# A nanobody against aminodeoxychorismate/anthranilate synthase component II

The surface that this nanobody covered was a patchwork of loops, helices and strands, with exposed leucines among polar and charged side chains. It belonged to aminodeoxychorismate/anthranilate synthase component II from Bacteroidota.

Target sequence: MILIVDNFDSFTYNLVDYFNQLGEECEVIRNDISPNVLDKGKYSALVLSPGPGKPEEAGYLMEFIKSFENELPILGICLGHQAIAKYFGADVKKAIKPMHGKLSGIHPLTEDELLEGINQAFNVVRYHSLVVGSLENTLLRPLASSNENENMIFKHQLLPIYGIQYHPEAALTEHGLKILSNWNAMVKRKSEGIENKL

Starting nanobody: QVQLVESGGGLVQAGGSLRLSCAASGFTISDYATGWYRQAPGKQRELVAAIASNGGTHYADFVKGRFTISRGNAKNTVYLQMNSLSVEDTAVYYCATALEDRPFFIDDLYWGQGTQVTVSS

The two are predicted to dock like this:
Amino acid sequence: MILIVDNFDSFTYNLVDYFNQLGEECEVIRNDISPNVLDKGKYSALVLSPGPGKPEEAGYLMEFIKSFENELPILGICLGHQAIAKYFGADVKKAIKPMHGKLSGIHPLTEDELLEGINQAFNVVRYHSLVVGSLENTLLRPLASSNENENMIFKHQLLPIYGIQYHPEAALTEHGLKILSNWNAMVKRKSEGIENKL
Amino acid sequence: QVQLVESGGGLVQAGGSLRLSCAASGFTISDYATGWYRQAPGKQRELVAAIASNGGTHYADFVKGRFTISRGNAKNTVYLQMNSLSVEDTAVYYCATALEDRPFFIDDLYWGQGTQVTVSS
């Protein structure tokens, strides 16, 4: 079961629909519910939804990252992407140009399992006025960028954590379901060995 | 053969300091991300500090400026300088590295054997 933290986003149930198409059940909770009351063993992964405002002002969003960073795979989308970046020491700053539902070209910077079957630039829907920066001094590795060299995808080098700045759940985003399928395939390969066997 | 060996643990009084070392052999440690993890009795292993291949660092929130991760490339070694230690820091400390581009889970990392840190009150 995938846990989705809803940051009061109008399109959270588009994410639910995409994961249901991939054969996954989802539990949706709002960001005003503390992670401390949850049974972590119930979930296979954590998804952080889009939402308004700054990540540090979105209820328990930052606390969800802290509570689960050593427990579950995490995928952050838009606001969730920015929250992960902030948590791991990157900057969240004004975008070069705010995006209000426009198609924008992005391109892969390197190979990764998340981008399996995607090796050329593609068009995505973006709804944001903030982007991440200063990734070079963090454990977050850039995987894709916009034509203005703004980060669009990153992964953590040591933890199973990805961030996507754009909206894979939007109908006009190319490869939206494919990228979520690639992520879900990595989640499903988990051998449950969260135990440390050293 | 790939190997990570931790050292520098021991018994220390609260408020004291220790310097942990993670010596790597069989690969160049600066080509990969390396993390220090700890495990207290009855608890899960948790990330303490990490250093990226490009030198970027991250610290768990409970570190609160007390610890510093660094890398000595000439010695192929990653260090954890631990200052202002408290009883809550008592644990086995492990280093781990992402030797392949695809560590999705903690079990996919290359782990050292661990070194015990015990902080007395």

Every complex here was modeled, and every binding outcome was predicted rather than measured. Residues are numbered sequentially along each chain, not by an antibody scheme.

## CDR1 and CDR2 at the leucine patch

The first mutant, A50->R, was expected to be a weaker binder than the starting design. In CDR2, A50 had rested against target L139; with arginine, the nanobody could not be placed reliably. A long, charged side chain probably suited this hydrophobic spot poorly.

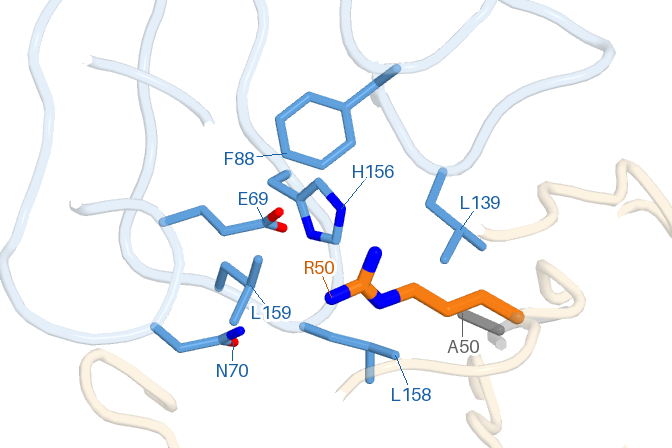
A50->R, with the old side chain gray, the new one orange, and target residues including L139, L158 and L159 blue. Each close-up shows one of several predicted models, with close polar atoms joined by dashes; the description keeps to bonds found in a majority of the models.

Together, T34->Y and H58->L were expected to reduce affinity. T34 in CDR1 had grazed target L158, while H58 in CDR2 had lain against target F88 and L139. No dependable complex emerged, and either tyrosine's bulk or the loss of histidine's ring could have been responsible. The starting design remained the current lead.

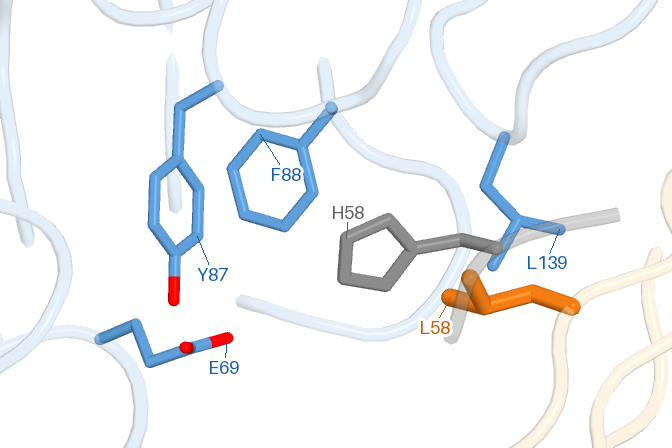
H58->L beside target E69, Y87, F88 and L139.

## CDR3 and the loops beside it

With P103->K in CDR3, the nanobody was expected to be a far stronger binder, and this mutant became the current lead. Neither residue made a steady target contact, although binder L109 now settled against target L158. Direct contacts at 103 did not explain the gain; removing proline may have let the loop adopt a more suitable shape.

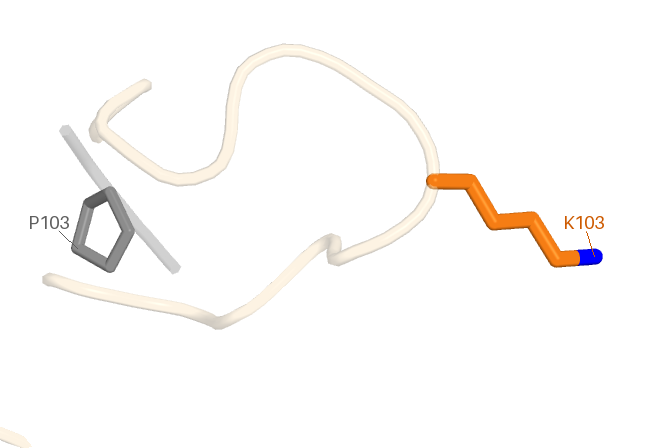
P103->K, with the old binder laid onto the new pose and no target residue near enough to draw.

Combining A50->V with A98->L was expected to reduce affinity sharply. Binder A50 had sat against target L139, and A98 in CDR3 had brushed target Q157 and L158. The mutant gave no trustworthy binding arrangement. Both replacements were hydrophobic but larger, suggesting limited room at one or both sites.

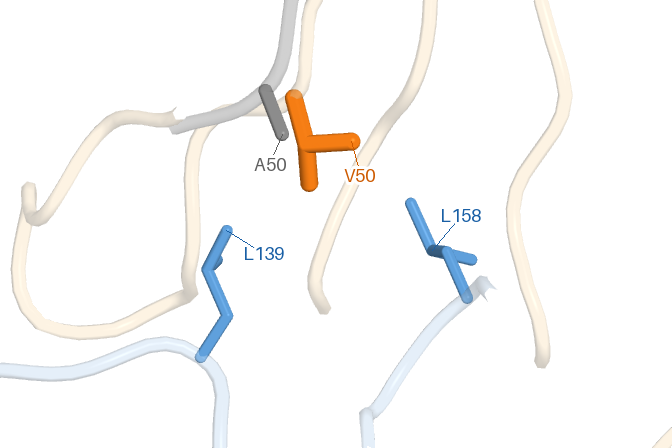
A50->V beside target L139 and L158.

The pair S53->P and F105->G was expected to enhance affinity, and both changes entered the current lead. In CDR2, S53 had lacked a steady partner, whereas proline lightly touched target Q157. In CDR3, F105 had leaned on target R189, whereas glycine just reached target P160. Proline might have steadied one loop, or glycine relaxed the other, but neither change was tested alone.

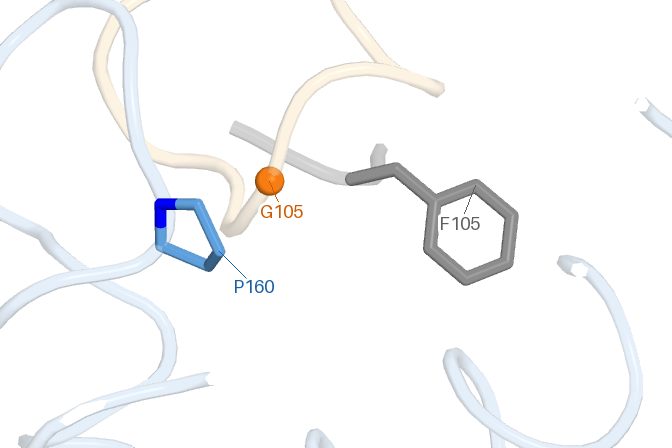
F105->G near target P160, with the old binder laid onto the new pose.

A mutant carrying D101->E and K103->P was expected to be a much weaker binder. D101 in CDR3 had packed against target R141, formed a salt bridge with it, and made a backbone hydrogen bond to target K155. Glutamate kept the charge but scarcely touched either residue. Binder K103 had by now acquired its own backbone hydrogen bond to K155, which proline retained.

Nearby, binder F104 gained contact with target V187 but lost a backbone hydrogen bond to target E113, and binder D108 no longer lay near that glutamate. The loop seemed to have shifted, through either change or both.

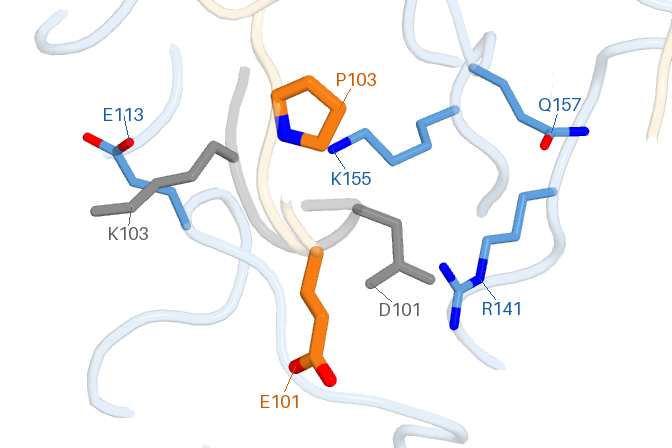
D101->E and K103->P with target E113, R141, K155 and Q157.

Next came A52->E with L109->F, which was expected to reduce affinity greatly. A52 in CDR2 had met target L139, and L109 in CDR3 had met target L158. The mutant's placement was too uncertain to read new contacts. Pressing a carboxylate against leucine was a plausible cost, though the larger ring might also have contributed.

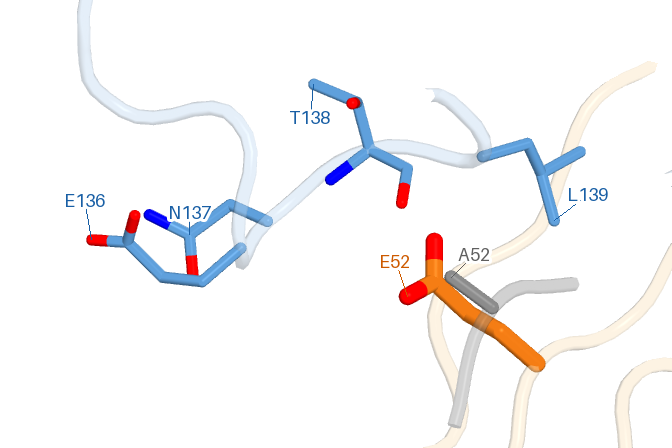
A52->E beside target E136, N137, T138 and L139.

## Around the charged residues of CDR3

The change E100->D was expected to leave affinity about the same, and it was not kept. Neither acid held a steady contact with the target, so shortening this side chain apparently disturbed little.

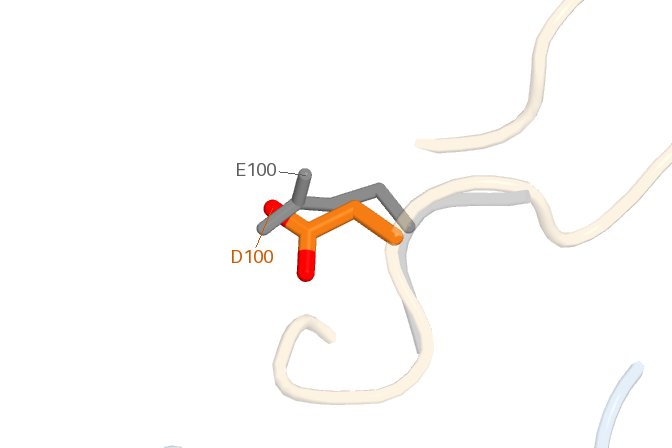
E100->D, with no target residue close enough to show.

D108->G was expected to make a stronger binder, and it joined the current lead. The aspartate had sat close to target E113, placing two negative charges together. Glycine made no lasting contact, so the benefit probably came from relieving repulsion, perhaps helped by added backbone freedom.

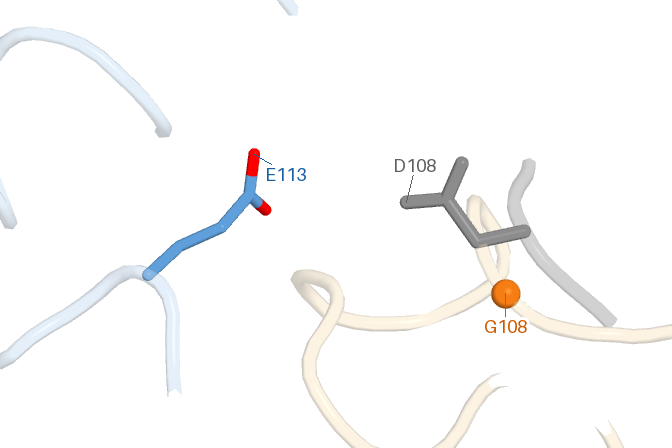
D108->G near target E113.

For D101->Q, predicted affinity was essentially unchanged, and the current lead kept aspartate. Glutamine replaced the salt bridge to target R141 with a hydrogen bond, while preserving the packing on R141 and the backbone bond to target K155. A negative charge therefore seemed dispensable here. Since glutamine is about as long as glutamate, length alone was also unlikely to explain the earlier result with D101->E and K103->P.

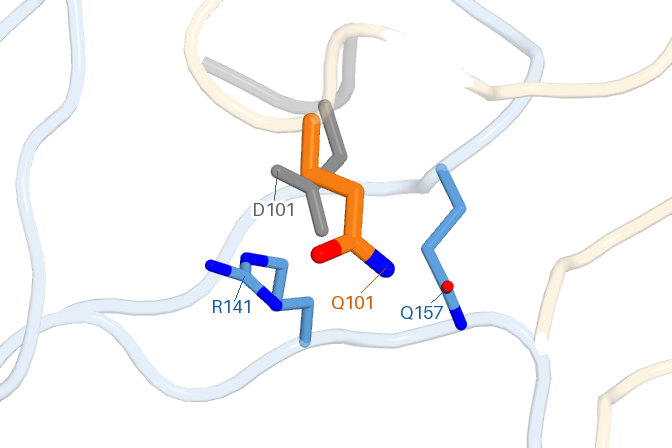
D101->Q with target R141 and Q157.

Making P53->S and K103->P together was expected to reduce affinity steeply. Serine gave up the light touch on target Q157, and proline lay against target K155 without the backbone hydrogen bond that lysine had made. Binder N54 gained a hydrogen bond to target N137, but binder D101 lost its packing on target R141. Binder R102 also lost a salt bridge to target E111 and a backbone bond to target E113.

These losses clustered in CDR3, consistent with proline at 103 distorting the loop, although a contribution from position 53 could not be excluded.

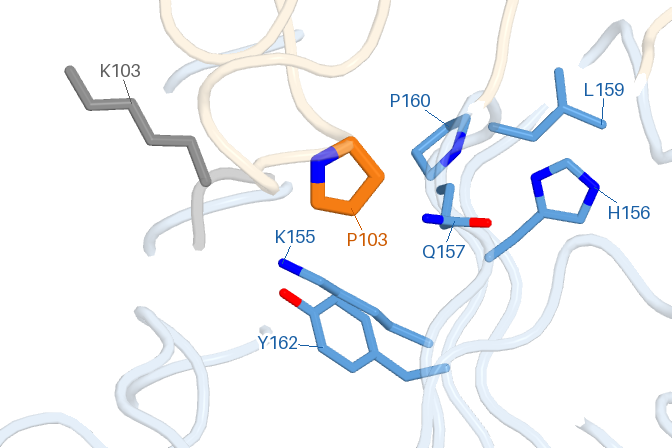
K103->P near target residues including K155, Q157 and P160, with the old binder laid onto the new pose.

The mutant with R102->G and L109->F was expected to be a weaker binder. Glycine preserved the backbone-to-backbone bond with target E113 but surrendered arginine's salt bridges to target E111 and E116. Binder D101 and K103 also lost their backbone bonds to target K155. Phenylalanine packed against target L158, where leucine had by then only skimmed Q157 and L158. That fuller contact apparently could not offset the lost polar interactions.

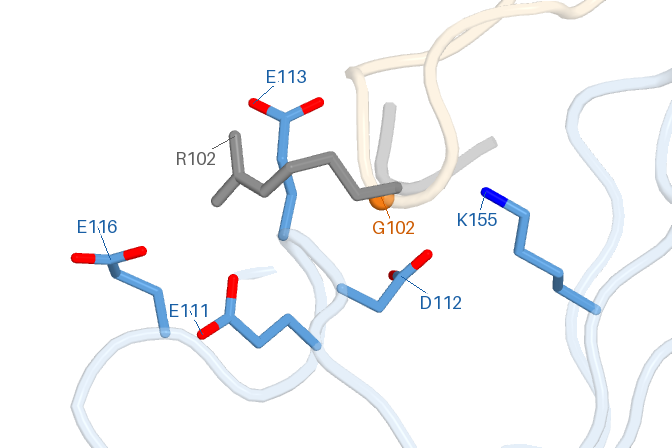
R102->G with target E111, D112, E113, E116 and K155.

## CDR1 and CDR2 around target L139 and L158

In CDR1, G35->R was expected to make a far weaker binder. Glycine had only just touched target L158, and with arginine no convincing complex formed. There was probably no space for a large, charged group so near the leucines.

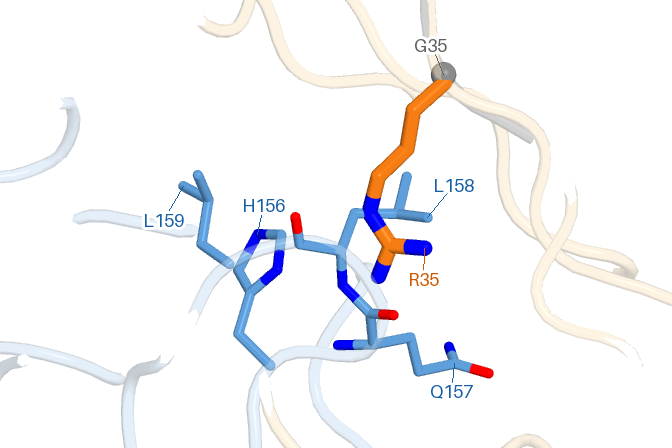
G35->R, with the mutant laid onto the earlier design's pose beside target H156, Q157, L158 and L159.

I51->V was expected to make little difference to affinity and was not carried forward. Both side chains at this CDR2 position made only glancing contact with target L139, so the missing methyl group presumably mattered little.

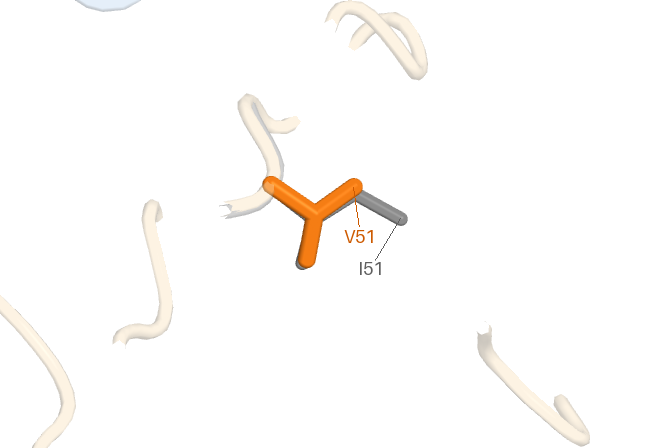
I51->V, with no target residue within drawing distance.

Pairing A33->S with H58->N was expected to reduce affinity. In CDR1, serine kept alanine's packing on target Q157 and L158 and added a hydrogen bond to Q157. In the current lead, H58 had hydrogen-bonded to target E69 and rested on target Y87 and F88; asparagine merely brushed F88 and L139.

Elsewhere, binder D61 gained a salt bridge to target K66, and binder F104 traded contacts with target P73, P160 and K190 for E113 and L114. Losing the histidine ring and shifting F104 may have outweighed the new bonds, but the two changes were not separated.

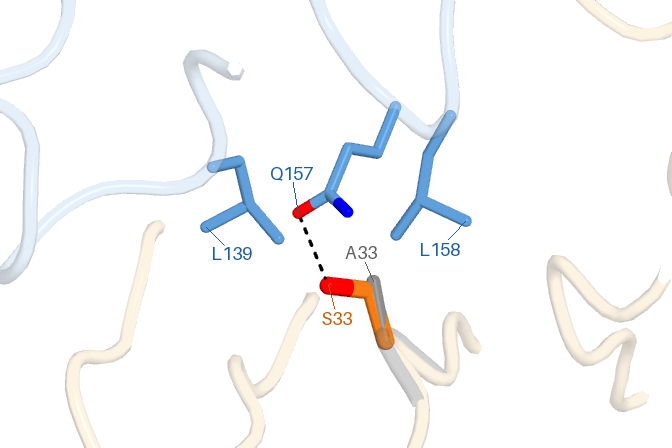
A33->S beside target L139, Q157 and L158.

## The whole interface

The best design overall carried S53->P, P103->K, F105->G and D108->G. It was expected to be a far stronger binder than the starting nanobody, and its interface was modeled with confidence.

Final sequence: QVQLVESGGGLVQAGGSLRLSCAASGFTISDYATGWYRQAPGKQRELVAAIAPNGGTHYADFVKGRFTISRGNAKNTVYLQMNSLSVEDTAVYYCATALEDRKFGIDGLYWGQGTQVTVSS

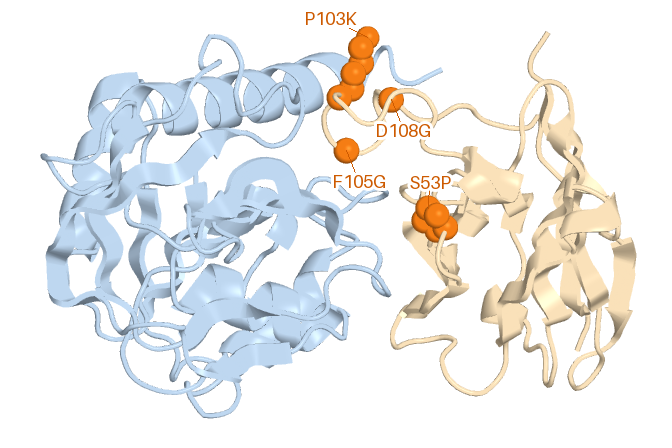
The final complex, with the target pale blue, the binder pale orange, and side chains that differ from the start as orange spheres.

The predictions favored small binder residues around target L139 and L158, namely A33, G35, A50 and A52, together with H58 against target Y87 and F88. The binder's framework also took part, with Y37 hydrogen-bonding to the backbone of target L158 and L47 resting on target L159.

In CDR3, they favored aspartate or glutamine at 101 facing target R141, arginine at 102 reaching target E111 and E116, and lysine over proline at 103. The aromatic ring of binder F104, never itself changed, lay against a largely hydrophobic patch including target P73, P160, Y162, M186 and V187. Glycine was favored at 108, as was glycine at 105 when paired with proline at 53.

The predictions argued against bulky or charged side chains facing the leucines, proline at binder position 103, and an acid at position 108 beside target E113.